Researcher: The starting design is a 77-residue minibinder against a helix-turn-helix domain-containing protein from Pseudomonadaceae.

Target: MAHADKPAEAALIGRRLYEERKKAGLTQEQCAEVGGVKRRTQIAYERGESAPDALYLYRLHNYSGGANRIDIFYVVTGRRVLFATRSFG

Starting design: SESEAERIIDEFFKFIVSSFREAMKSAKESGKGEEVFEELFSFFESQMERIREVLPEETYEALREKYEKKFKELEEN

Co-folded model of the target and the binder:
Amino acid sequence: MAHADKPAEAALIGRRLYEERKKAGLTQEQCAEVGGVKRRTQIAYERGESAPDALYLYRLHNYSGGANRIDIFYVVTGRRVLFATRSFG
Amino acid sequence: SESEAERIIDEFFKFIVSSFREAMKSAKESGKGEEVFEELFSFFESQMERIREVLPEETYEALREKYEKKFKELEEN
């Protein structure tokens, strides 16, 4: 396993993916379609049974039809980079 | 901070490079290596464009060089 060698890491990624999907207003079926995976694979990702791959994450990043954009840096790392640090001014 | 952003970005790409390795292996076995590499490279380019906006130019160039080299290594084998 090259992309998620620790069960706890995959569980955290899955939880954050769930959070971002909900913020985007997408069902699991819709999110799977956006990411180019089967619905069962989407469920497995969110349960931490396997980690999302690069093409799936790219497709989520490119998707603009939801209520909010999916932050793939947050999904992978648990931290936000660009837009979480912008000033209010 | 900029140094915190650099660390997060580095962590993200370590994960992504591992995924690229697996995706390229699978794509080559199914005869889709060229198509999949092009898509993965587009992903790399897309994220580098965003990253450039939040890092000093020198830091950005170092990170880009580091990870572009890793992409080329994966393509070669």

How does it sit?

Modeller: The structures and binding effects here are all computed, not measured. The binder uses two helices. From helix 1, I8, I9, F12 and F15 cover a largely nonpolar target surface including I72, F73, V76 and V81. From helix 2, F43 lies against the target's A54, Y58 and I72, Q47 and R50 meet its H61, and E39 pairs with its R59. Each mutant is compared with the incumbent, the best design so far.

Researcher: True or false: F15R, in helix 1, is predicted to cost the binder some binding.

Modeller: False; predicted binding improves. F15 touches the target's I13, A51 and V76. Arginine keeps V76 and adds a salt bridge to the target's E9, so a long, positively charged side chain seems to suit this spot. F15R is carried forward.

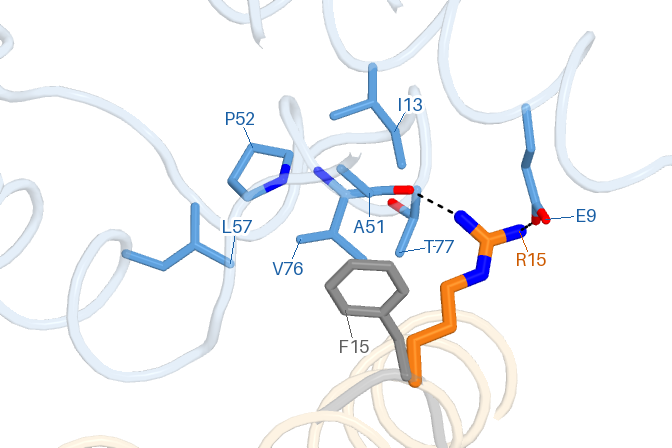
F15R near target E9, I13 and V76, with the old side chain gray, the new one orange and target residues blue. Dashes in these pictures mark polar contacts in a single prediction; some don't hold up in repeat predictions, and the text doesn't count them.

Researcher: Does the mutant with A5D in helix 1 and R50Q in helix 2 retain less predicted affinity than the incumbent?

Modeller: Yes, far less, with no reliable binding pose. A5 only grazes the target's V81, while R50 rests on its H61 and F83. Shortening R50 may remove that support, but the two replacements can't be separated.

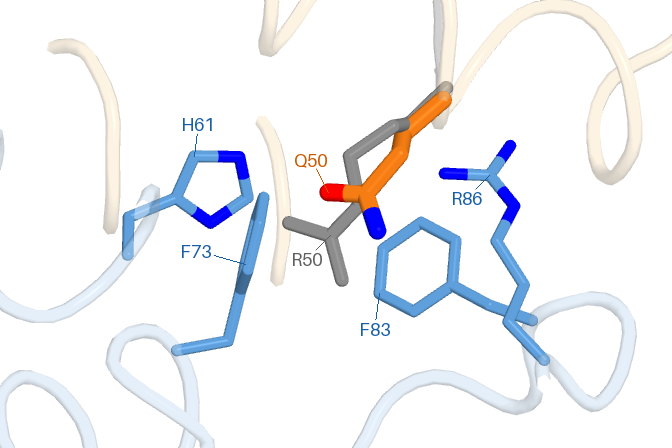
R50Q with target H61, F73 and F83.

Researcher: Would E53L, in helix 2, be a gain or a loss for modelled binding?

Modeller: A large loss. The binder's E53 has no lasting target contact, and leucine just brushes the target's A84. Q47 also stops packing against the target's H61, but these changes hardly explain so large a drop.

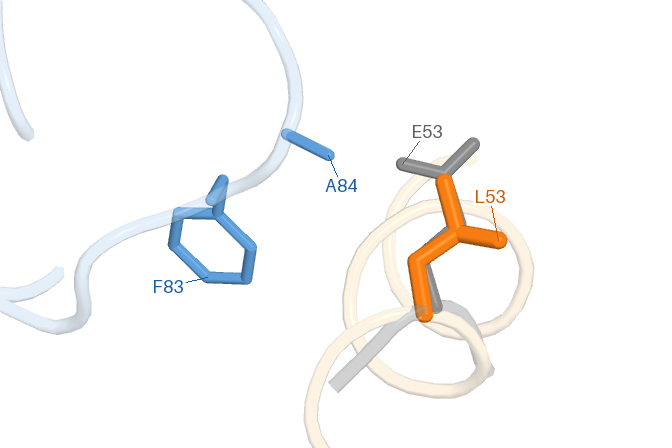
E53L with target F83 and A84.

Researcher: True or false: E11N, in helix 1, would lower predicted binding.

Modeller: True, sharply, and the pose becomes uncertain. In the incumbent, E11 lies against the target's T77 and forms a salt bridge with its R79. Asparagine is shorter and neutral, so the lost charge pairing is a plausible cause.

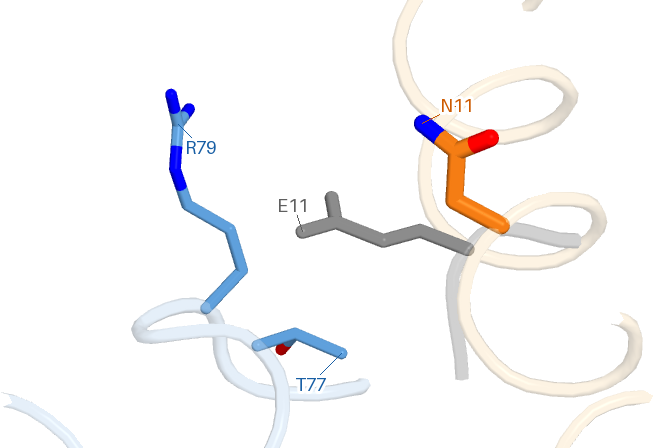
E11N with target T77 and R79.

Researcher: With S26R in helix 1 and V54F in helix 2, is computed affinity lower?

Modeller: Yes, much lower, and no dependable pose emerges. S26 makes no consistent target contact, whereas V54 sits against the target's F83. Crowding there is possible, though this pair alone can't show it.

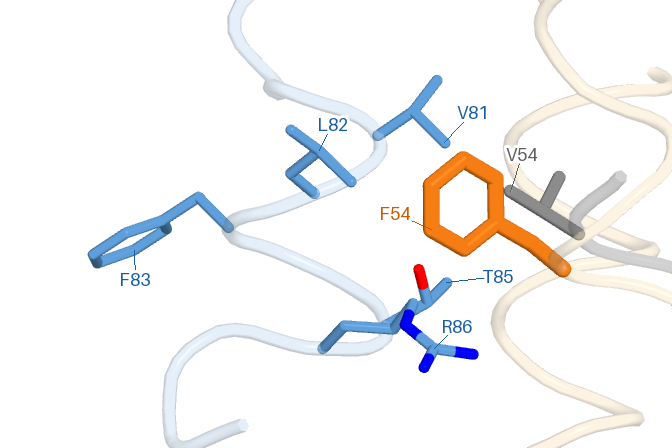
V54F in the double mutant, with target V81, L82 and F83.

Researcher: And V54F alone: a predicted gain or loss?

Modeller: A large loss, again without a trustworthy pose, so V54F does harm by itself. Valine's compact side chain probably fits beside the target's F83 where an aromatic ring cannot.

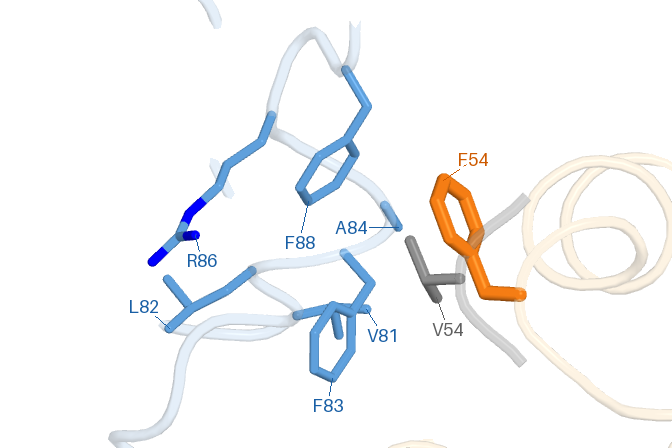
V54F alone, with target V81, F83 and F88.

Researcher: True or false: F20S with E22R, both in helix 1, would cost some modelled binding.

Modeller: False; the model shows a gain. F20 packs against the target's A54, which serine scarcely reaches, and the binder's S19 stops packing there too. Position 22 has no stable target contact before or after. The contacts don't explain the gain, and neither replacement can take sole credit. Both join F15R in the incumbent.

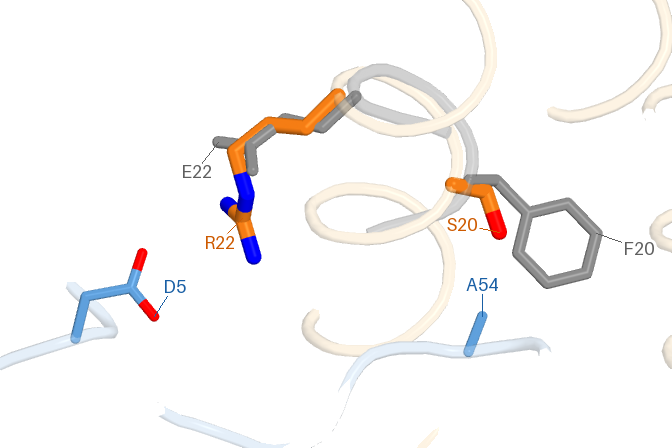
F20S and E22R with target D5 and A54.

Researcher: Is the S19E mutant, also in helix 1, expected to retain less affinity?

Modeller: Yes, far less. S19 hydrogen-bonds to the backbone of the target's A54. Glutamate gives up that bond and lies against the target's A54 and D53, while the binder's F43 loses A54. The missing bond and two neighbouring negative charges may both count.

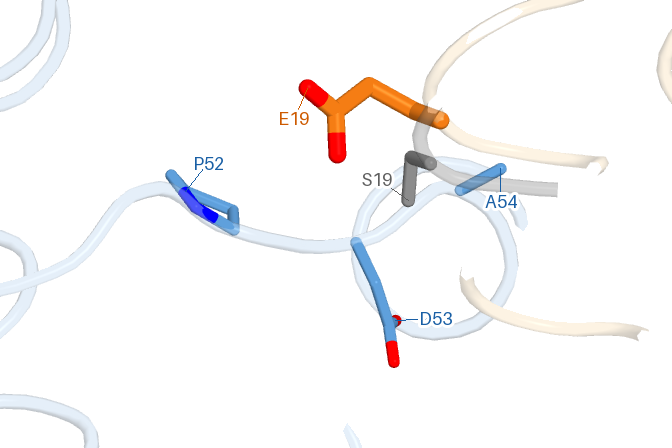
S19E with target P52, D53 and A54.

Researcher: Would F12L in helix 1 with E53R in helix 2 be a computed gain or loss?

Modeller: A heavy loss. F12 spans the target's I72, F73 and V76; leucine keeps the latter two and touches T77, but loses I72. R53 only skims the target's R86 and G89. Leucine may fill the patch less well, but position 53 has already proved sensitive, so either could be responsible.

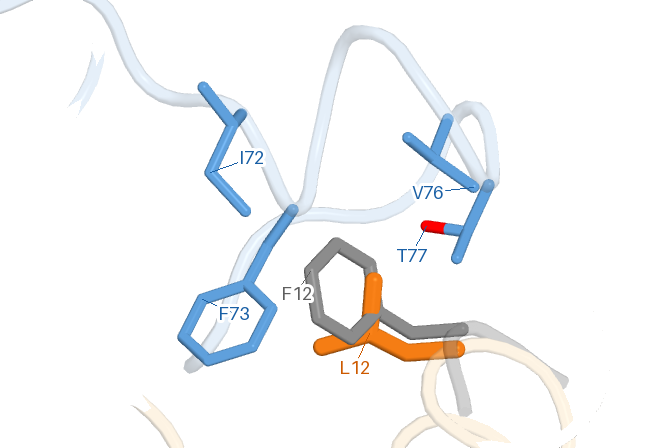
F12L with target I72, F73, V76 and T77.

Researcher: True or false: E4K in helix 1 with S42A in helix 2 would weaken predicted binding.

Modeller: False; predicted binding is about the same. Lysine gives up E4's salt bridge to the target's R79, and alanine touches the target's Y58 as serine does. Neither the bridge nor the hydroxyl looks essential, unless the effects cancel. The incumbent stays.

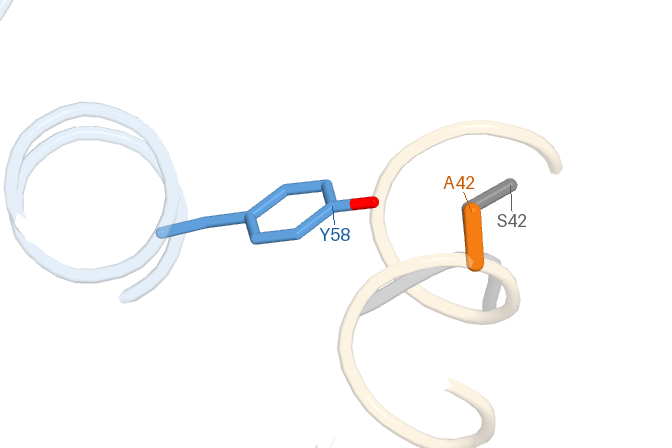
S42A with target Y58.

Researcher: Does R50K, in helix 2, leave less modelled affinity?

Modeller: Yes, much less. Lysine leaves the target's H61 and F83 for its V81 and a salt bridge with its D71. The binder shifts, and its I8, E11 and R15 each lose a contact. Charge alone seems insufficient; arginine's flat guanidinium group may fit better against those rings.

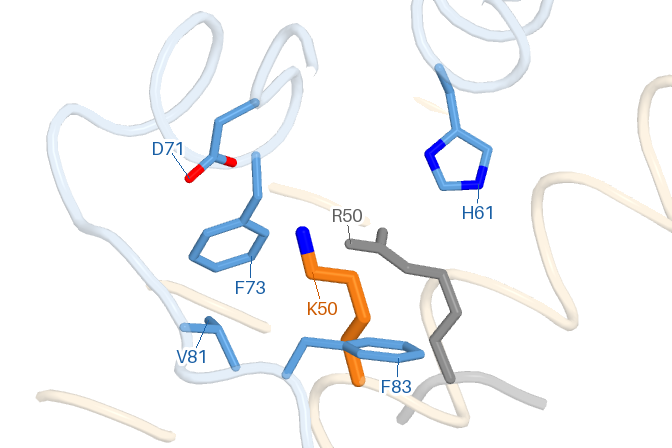
R50K with target H61, D71, V81 and F83.

Researcher: Would I9T in helix 1 with Q47N in helix 2 be a predicted gain or loss?

Modeller: A large loss. Threonine gives up I9's packing on the target's F73 and only grazes its F88. Asparagine loses Q47's hydrogen bond and packing with the target's H61. Both may be too short for their partners, and their shares are unknown.

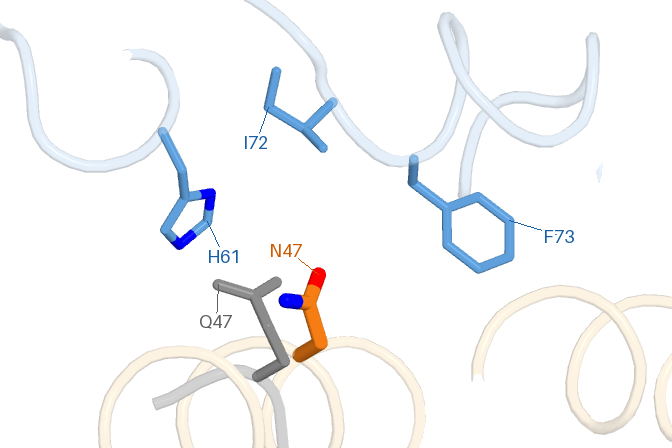
Q47N with target H61, I72 and F73.

Researcher: True or false: R15K in helix 1 with L40N in helix 2 would cost some computed binding.

Modeller: False; computed binding is roughly retained. Lysine keeps the salt bridge to the target's E9 and the packing on its V76, though not R15's hydrogen bond to the V76 backbone. Asparagine touches the target's L55 as leucine does. A long positive side chain appears sufficient at 15. The incumbent is unchanged.

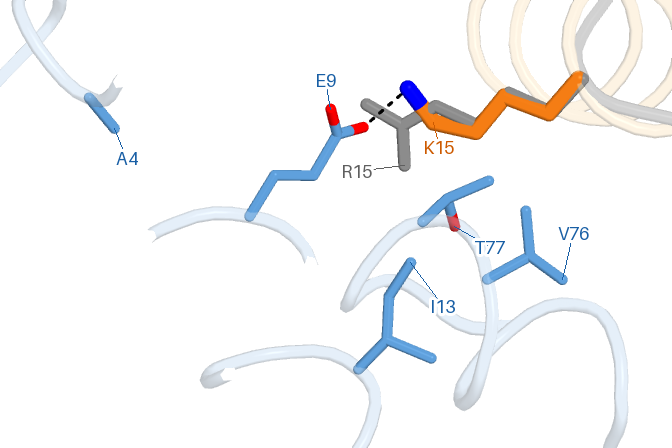
R15K with target E9, I13 and V76.

Researcher: Does the F43R mutant, in helix 2, retain less predicted affinity?

Modeller: Yes, far less, and it can't be placed with confidence. F43 nestles among the target's A54, Y58 and I72. Arginine would probably bury a charge in that nonpolar site.

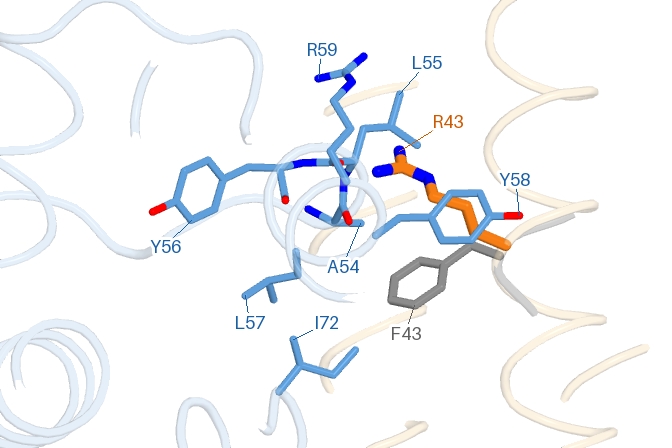
F43R laid onto the earlier design's pose, with target A54, Y58 and I72.

Researcher: Would S18D in helix 1 together with R50K be a modelled gain or loss?

Modeller: A large loss. Neither serine nor aspartate at 18 holds a target contact. Here K50 keeps the target's F83 but again loses its H61. R50K alone does comparable harm, making it the likely cause.

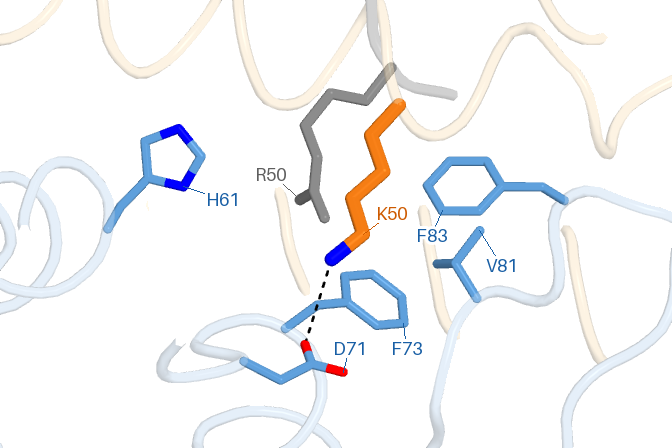
R50K in the double mutant, with target H61, D71 and F83.

Researcher: True or false: R22K in helix 1 with Q47Y in helix 2 would reduce predicted binding.

Modeller: True, greatly. Position 22 still has no regular target contact. Tyrosine trades Q47's hydrogen bond to the target's H61 for bonds to the I72 and F73 backbone, and packs on H61, F73 and V81. But the binder moves, and its I8, E11 and R15 lose contacts. The ring may force that shift, though it isn't tested alone.

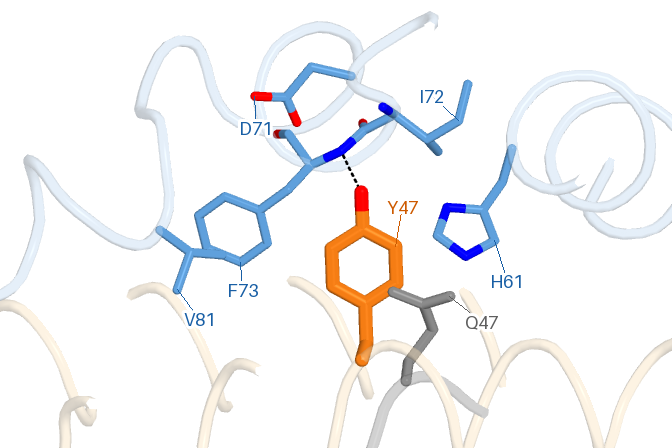
Q47Y with target H61, I72, F73 and V81.

Researcher: Is S18E, in helix 1, expected to leave less affinity than the incumbent has?

Modeller: No, predicted affinity is about the same. Neither side chain engages the target steadily, which probably explains the tolerance. The incumbent stays.

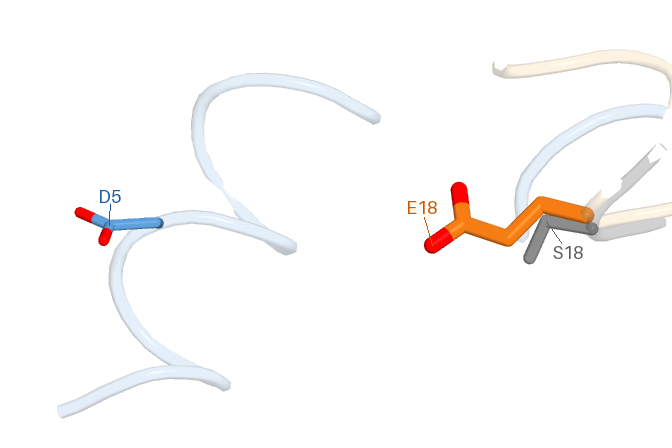
S18E with target D5.

Researcher: Which design is best overall?

Modeller: The one carrying F15R, F20S and E22R. It has a confidently modelled interface and far better predicted binding than the start.

Final design: SESEAERIIDEFFKRIVSSSRRAMKSAKESGKGEEVFEELFSFFESQMERIREVLPEETYEALREKYEKKFKELEEN

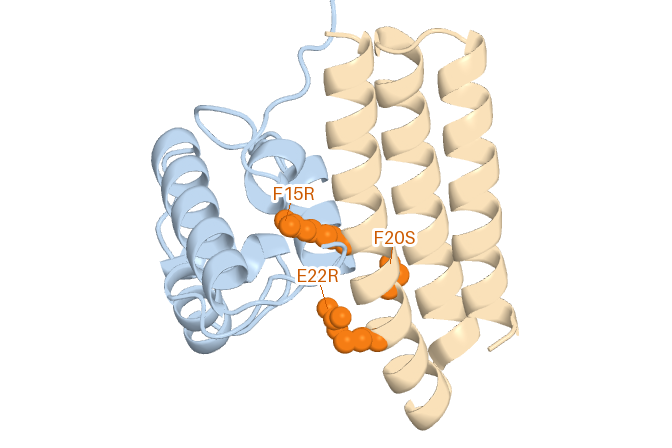
The whole final complex, target pale blue and binder pale orange, with side chains that differ from the start as orange spheres.

Researcher: What does this target want from a binder?

Modeller: The predictions favor a nonpolar core: the binder's F43 against target A54, Y58 and I72, and a compact V54 beside target F83. Binder I8, I9, F12 and I51 cover the target's stretch from I72 to V81, though none is tested alone.

Around that core, they favor a long positive side chain at binder position 15 for target E9, glutamate at 11 near target T77 and R79, and serine at 19 for the target's A54 backbone. At target H61 they favor the binder's R50 and probably its Q47. E53 is best kept, for reasons the contacts leave unclear, while binder positions 4, 18, 40 and 42 look tolerant of the changes tried.

They disfavor a positive charge at binder position 43, a bulky ring at 54, an acid at 19 beside target D53, and new contacts that come with a displaced binder.